# Substitutions at the interface between a nanobody and a bacterial nucleotide modification associated domain-containing protein

## The starting design and its pose

The target was a bacterial nucleotide modification associated domain-containing protein, and the binder was a nanobody. All structures and effects described here were calculated by a model, and none has been tested in the laboratory. Residues are numbered sequentially along each chain, not by an antibody scheme.

Target sequence: MTFEMVLKQMQAVHEAKNADYGNSFELAADLLGRPVVEVLLSRMIDKVSRAANLVRSGQAAVADESLADTLLDLANYSVLAMLALRDRGAVEYSR

Starting nanobody sequence: QVQLVETGGGLVQPGGSLKLSCAASGSSVSSYIMGWYRQAPGKQRELVATMYPAGSTYSEDSVKGRFTISRDNAKNTVYLQMNSLKPEDTAVYYCNALSPSGSFEEYWGQGTQVTVSS

Co-folded model of the target and the binder:
Amino acid sequence: MTFEMVLKQMQAVHEAKNADYGNSFELAADLLGRPVVEVLLSRMIDKVSRAANLVRSGQAAVADESLADTLLDLANYSVLAMLALRDRGAVEYSR
Amino acid sequence: QVQLVETGGGLVQPGGSLKLSCAASGSSVSSYIMGWYRQAPGKQRELVATMYPAGSTYSEDSVKGRFTISRDNAKNTVYLQMNSLKPEDTAVYYCNALSPSGSFEEYWGQGTQVTVSS
């Protein structure tokens, strides 16, 4: 398993979830009146908690959602959060 | 669990075309990150093209515009269309299936020889 192979797995997961959910993070942010980054951080906190539980319990590979799958999701949420930070400038008038 | 068999290799003149096939069994090609790799004599195996489960594709710069990866789900087969072939494209071409999940499932075919020579 190489770094490049993990990046391919991240891309595949991103495409699958994007096709299923579209812009669900943006919708959630609009409905809650909160920044998209905050919604993404909330999902990341959930994934960190899940990963910690799997490590502590020694059950990292026994459920449908393994530790590796949880970490792939967490990595993708970090990328989405970075993109959301870049897009916040869309309300600036001096462009 | 997944078996991959490449066909379509052969001898072709520079500027010619070939279409490689990778027939899969044991699972659907649409469930995996499908790839074509090649290995020339004395060189490391290198990625040529990738197709993701959702259907997006990427090709390496050295073959971009000349090679196209495609998929036929009904035949459970992935293809590599190779056009404008050059002597430097001479290699054994391998099909690869990589699980899109965090599992470490990866499968390789046996390879098919492509030789570009006048």

The nanobody sat mainly against helical target residues, with target Met1 at the edge of the site. From CDR1, Ile33 lay against target Lys8, Gln9 and Ala12. From CDR2, Tyr52 covered target Lys8, Gln11, Ala12 and Glu15, while Ser56 hydrogen-bonded to Glu15. In CDR3, the backbones of Ser99 and Ser101 hydrogen-bonded to target Gln9, and that of Gly102 to Asp69. Leu98 and Glu106 rested against target Met5, and Phe104 against Met1. The framework residue Tyr37 added a hydrogen bond to target Lys8.

## CDR3 backbone contacts and the CDR2 turn

The first mutant, S99D+S101E, replaced two small CDR3 residues whose backbones hydrogen-bonded to target Gln9. It was predicted to diminish binding severely. The model no longer placed the nanobody reliably, so no new contacts can be described. Two added negative charges close to target Asp69 may have been repelled.

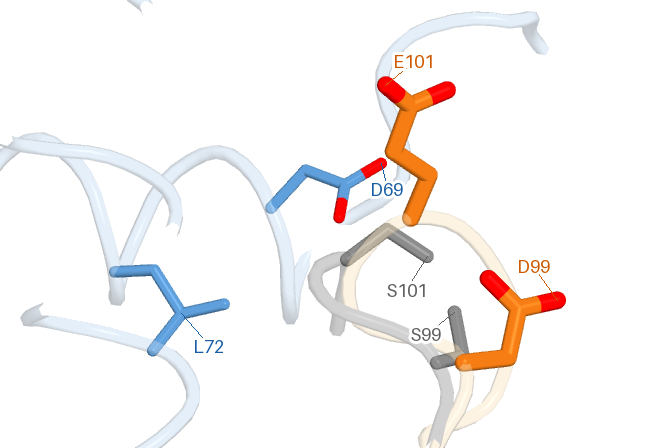
S99D+S101E laid onto the earlier design's pose, with the old side chains gray, the new ones orange, and target Asp69 and Leu72 blue. Only one of the repeated predictions is pictured each time, with dashes for its possible hydrogen bonds; the description keeps to bonds found in a majority of the models.

P53L changed a CDR2 proline that only grazed target Ala12. This substitution, too, was predicted to diminish binding by a large margin, and the binding pose became unreliable. The slight original contact does not explain so large a loss; the bulkier leucine may have fitted poorly there.

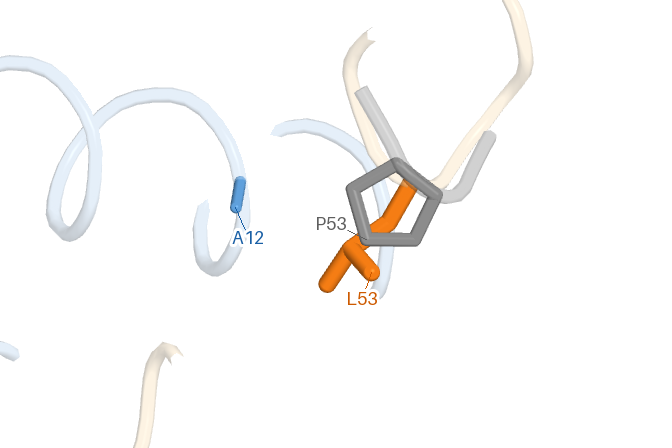
P53L laid onto the earlier design's pose, near target Ala12.

S101T returned to the CDR3 residue whose backbone bonded to target Gln9, this time with an uncharged replacement. Binding was predicted to stay about the same, and the best design so far was kept. Thr101 retained the backbone hydrogen bond to Gln9, as might be expected of a small, polar side chain that left the backbone contact intact.

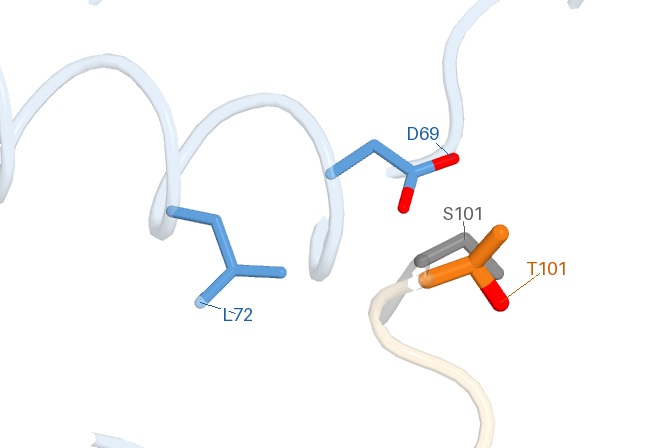
S101T, with target Asp69 and Leu72.

## CDR2 Tyr52 and the ends of CDR3

Y52S+S56G altered two CDR2 residues: Tyr52, which spread over target Lys8, Gln11, Ala12 and Glu15, and Ser56, which hydrogen-bonded to Glu15. The pair was predicted to diminish binding greatly, with no dependable pose. Loss of the large aromatic surface is a likely contributor, though the two substitutions were not separated.

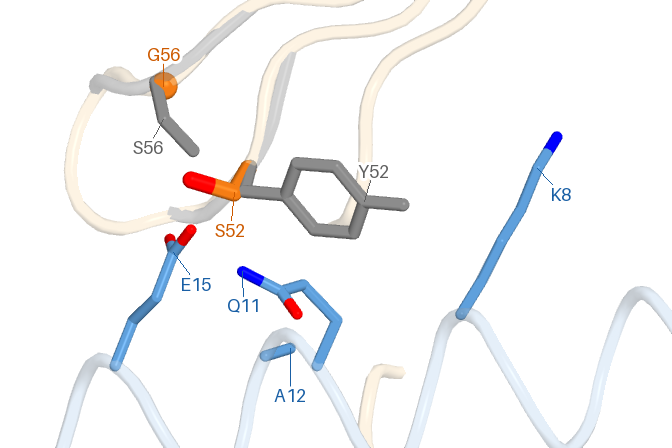
Y52S+S56G laid onto the earlier design's pose, with target Lys8, Gln11, Ala12 and Glu15.

Y52H+E106S combined a smaller ring at the same tyrosine with a shorter side chain at Glu106, the CDR3 residue resting against target Met5. Binding was again predicted to be strongly diminished, and the new contacts could not be read with confidence. Histidine is aromatic but smaller and more polar than tyrosine, so it may have covered the surface less well; the share due to E106S is unknown.

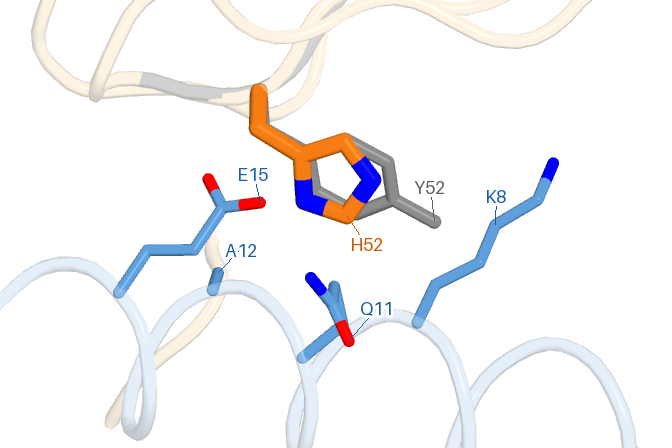
Y52H laid onto the earlier design's pose, with target Lys8, Gln11, Ala12 and Glu15.

P100D+E106I placed an acid where Pro100 had lightly touched target Gln9, Ala12, Val13 and Leu72, and an aliphatic residue where Glu106 met Met5. The double mutant was predicted to diminish binding heavily, without a trustworthy pose. A charge beside nonpolar Val13 and Leu72 may have been unfavorable, but the effect of E106I cannot be told apart.

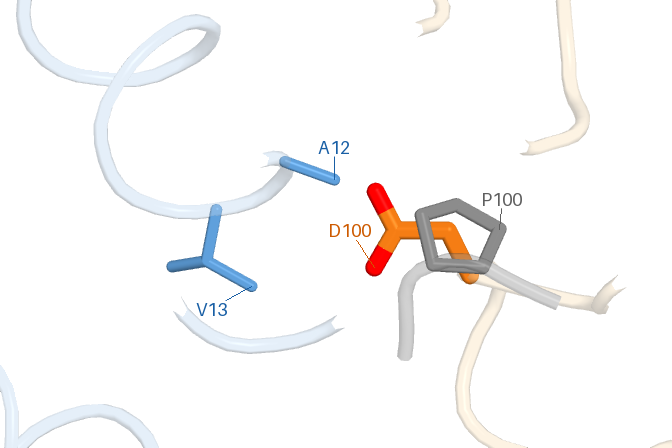
P100D laid onto the earlier design's pose, with target Ala12 and Val13.

## The tip of CDR3

S103T lengthened a CDR3 side chain that had no steady contact with the target. Predicted binding was essentially unchanged, so the best design so far stayed in place. Thr103 made no steady contact either, which is consistent with the lack of effect.

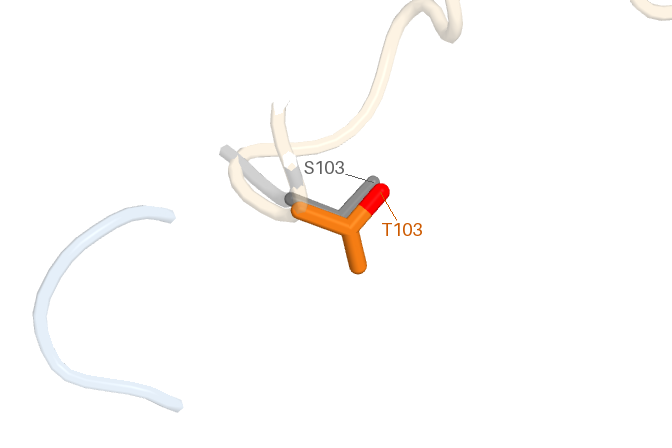
S103T, with no target residue close enough to be drawn.

S101H+S103L changed two CDR3 positions together: Ser101, with its backbone hydrogen bond to target Gln9, and the non-contacting Ser103. This mutant was predicted to boost binding clearly and became the best design so far. Leu103 now lay against target Asp64 and Ala68, and its backbone hydrogen-bonded to Glu65. His101 touched Gln9 and Asp69 only lightly, while the Gly102 backbone gained a bond to Gln9 and Phe104 moved against Met5. The nonpolar bulk of Leu103 probably helped beside Ala68, but neither substitution was tested alone.

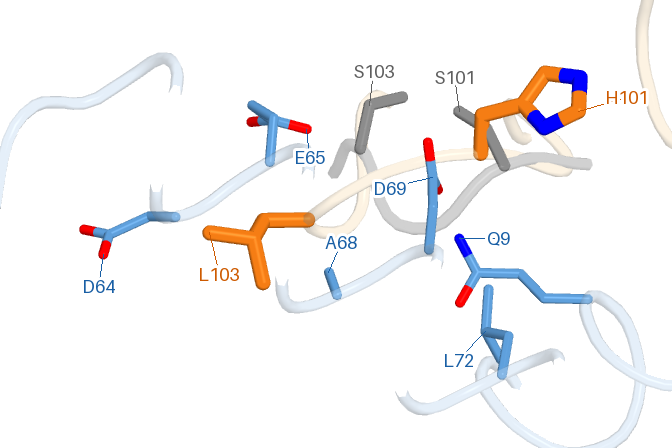
S101H+S103L, with target Gln9, Asp64, Glu65, Ala68, Asp69 and Leu72.

## CDR2 opposite Glu15

S56D, built on that design, replaced the CDR2 serine that hydrogen-bonded to target Glu15. It was predicted to diminish binding, plainly but not drastically, and was not carried forward. Asp56 stayed against Glu15, now with like charges close together. Nearby Tyr58 gained hydrogen bonds to Gln11 and Glu15, while Ile33 lost its contact with Gln9. Repulsion between the two acids may have outweighed the added bonds.

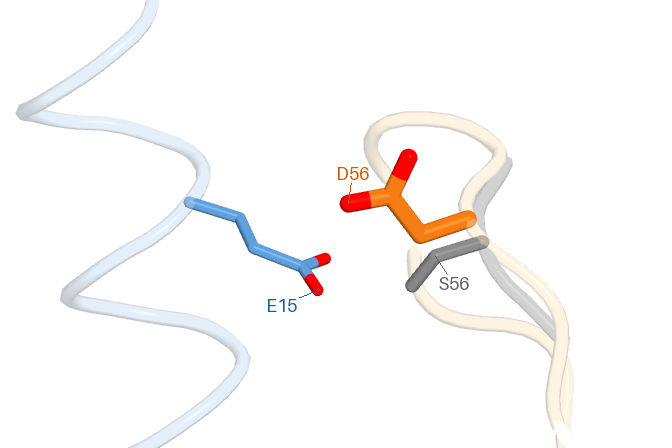
S56D, with target Glu15.

Y52T+S56T changed the broad Tyr52 contact and the Ser56 hydrogen bond together, using threonine at both positions. A large decrease in binding was predicted, and the pose could not be trusted. As threonine is much smaller than tyrosine, lost coverage at position 52 is a reasonable inference; S56T cannot be judged separately.

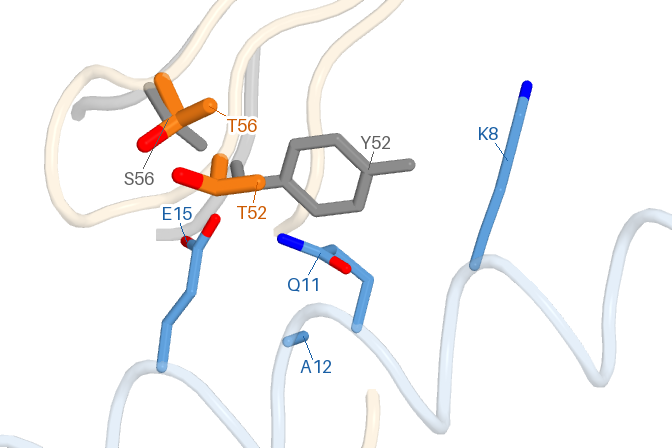
Y52T+S56T laid onto the earlier design's pose, with target Lys8, Gln11, Ala12 and Glu15.

## CDR3 position 104 and CDR2 position 52

F104A trimmed a large aromatic CDR3 side chain that lay against target Met5 and Val6. The substitution was predicted to boost binding clearly, and it was carried forward as the best design so far. Ala104 contacted Met1 and Met5, and Leu103 gained a contact with Met1, although Ile33 no longer met Gln9. The smaller side chain may have let the neighboring leucine settle closer to Met1, but the contacts do not fully account for the gain.

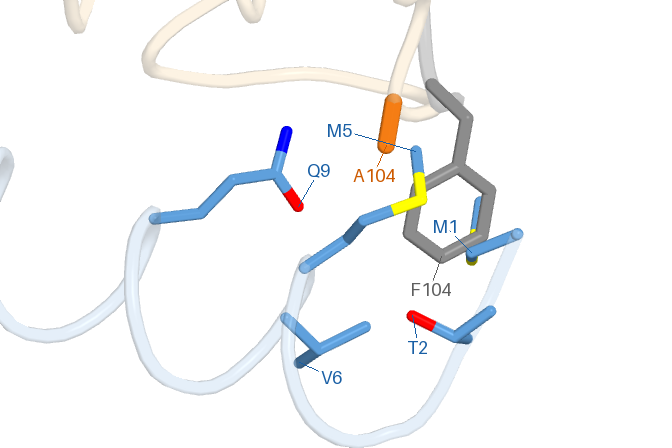
F104A, with target Met1, Thr2, Met5, Val6 and Gln9.

Y52V tested Tyr52 alone, replacing its contacts with target Lys8, Gln11, Ala12 and Glu15 by those of a compact aliphatic side chain. It was predicted to diminish binding severely. Val52 kept only Ala12, and Leu103 lost Met1. Here the effect belonged to position 52 itself, probably because valine was too small to span the neighboring polar residues as well as the alanine.

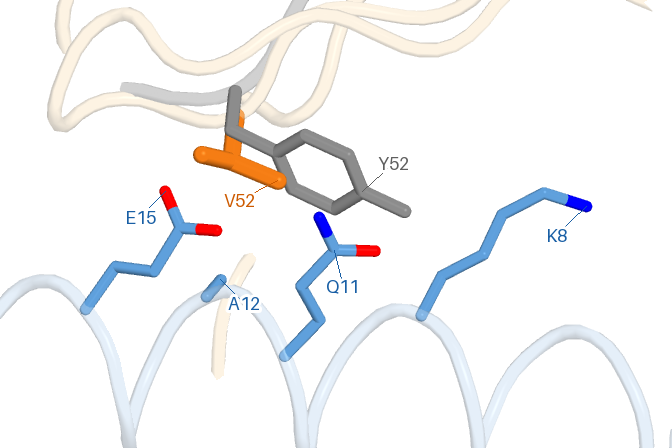
Y52V, with target Lys8, Gln11, Ala12 and Glu15.

## CDR3 Leu98 and the outlying positions

L98G removed the side chain of a CDR3 leucine that lay against target Met5 and Lys8. Binding was predicted to fall sharply, and no reliable pose remained. Loss of nonpolar contact with Met5 is the likely reason.

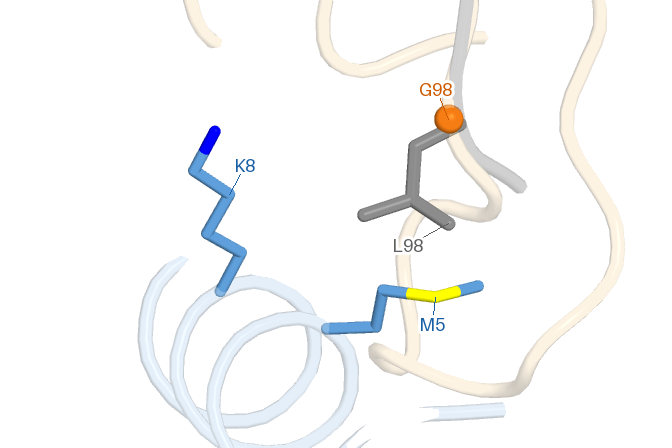
L98G laid onto the earlier design's pose, with target Met5 and Lys8.

S31R put a long, positively charged side chain at a CDR1 position without steady target contact. Predicted binding barely moved, and the best design so far was retained. Arg31 found no steady partner. Leu103 lost its contact with Met1, suggesting that this contact mattered little by itself.

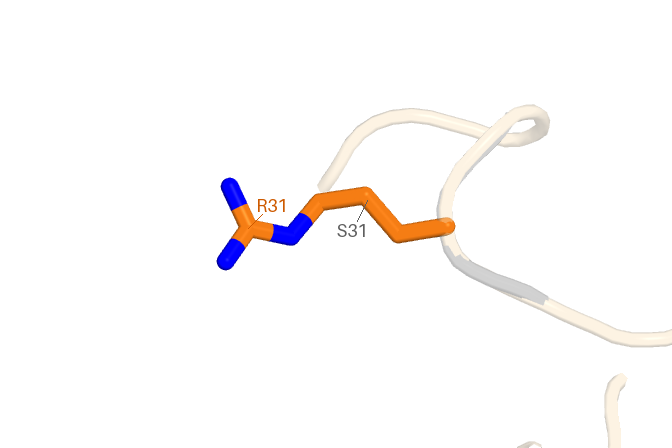
S31R, with no target residue close enough to be drawn.

L98F enlarged the CDR3 leucine that met target Met5 and Lys8. It was predicted to diminish binding to a clear but not extreme degree, leaving the best design so far in place. Phe98 still touched both residues, but Leu103 lost Met1 and Ala104 lost Met5. The larger ring may have disturbed its neighbors.

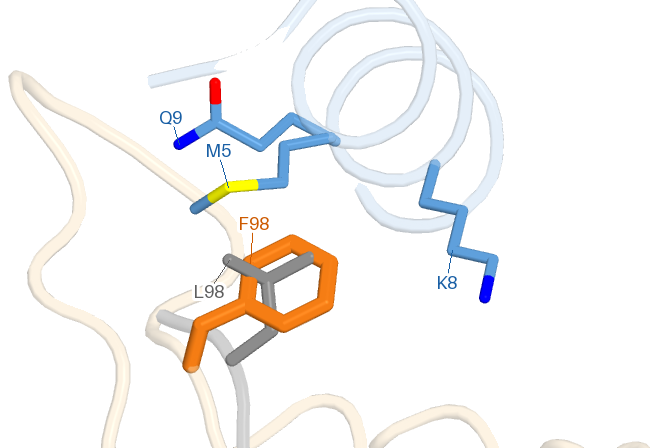
L98F, with target Met5, Lys8 and Gln9.

S31R+E105K joined the CDR1 arginine to a charge reversal at CDR3 Glu105; neither original residue had steady target contact. The pair was predicted to leave binding about level, and it was not adopted. Neither new side chain gained a steady contact, and Leu103 again lost Met1. With both side chains away from the target, little effect was to be expected.

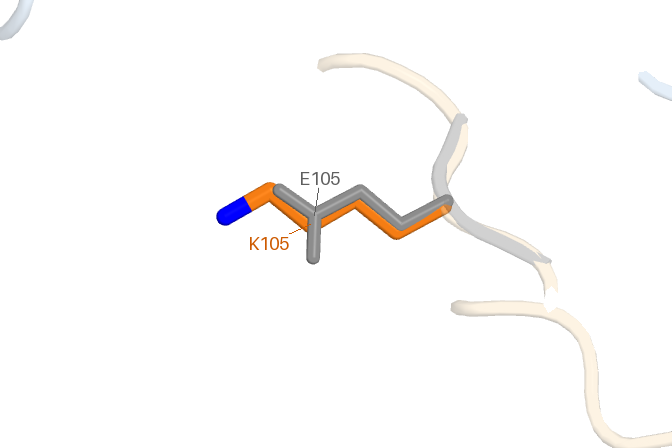
E105K from the S31R+E105K mutant, with no target residue close enough to be drawn.

## The resulting design

The overall best was the starting nanobody carrying S101H+S103L+F104A. It was predicted to bind far better than the starting design, and its interface was modelled with moderate confidence.

Final nanobody sequence: QVQLVETGGGLVQPGGSLKLSCAASGSSVSSYIMGWYRQAPGKQRELVATMYPAGSTYSEDSVKGRFTISRDNAKNTVYLQMNSLKPEDTAVYYCNALSPHGLAEEYWGQGTQVTVSS

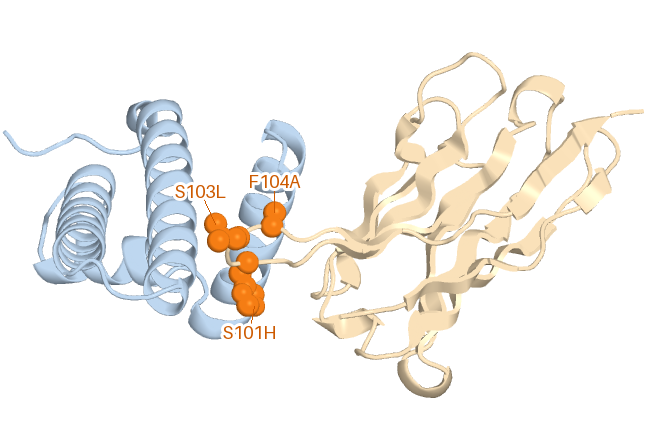
The whole final complex, with the target pale blue, the binder pale orange, and the side chains that differ from the start shown as orange spheres.

## What this target wants from a binder

The predictions favored a broad aromatic residue at binder position 52, across target Lys8, Gln11, Ala12 and Glu15. Tyrosine was the only residue tried there that held up; valine failed alone, and serine, threonine and histidine failed in pairs. At position 98, leucine suited Met5 and Lys8 better than glycine or phenylalanine.

Near target Asp64, Glu65 and Ala68, leucine at position 103 appeared useful, though its benefit was never separated from that of histidine at 101. Alanine was preferred to phenylalanine at 104, beside Met1 and Met5, so more bulk was not always better. Backbone hydrogen bonds from positions 99, 101 and 102 to Gln9 and Asp69 accompanied the final pose.

New acids are best avoided near this acidic surface: aspartate at 56 was unfavorable facing Glu15, and the acidic pair at 99 and 101 fared worse still. Proline at 53 is best kept rather than exchanged for leucine. Proline at 100 and glutamate at 106 are also safer left alone, although their individual roles remain unresolved. Substitutions at positions 31 and 105, away from the target, offered no predicted gain.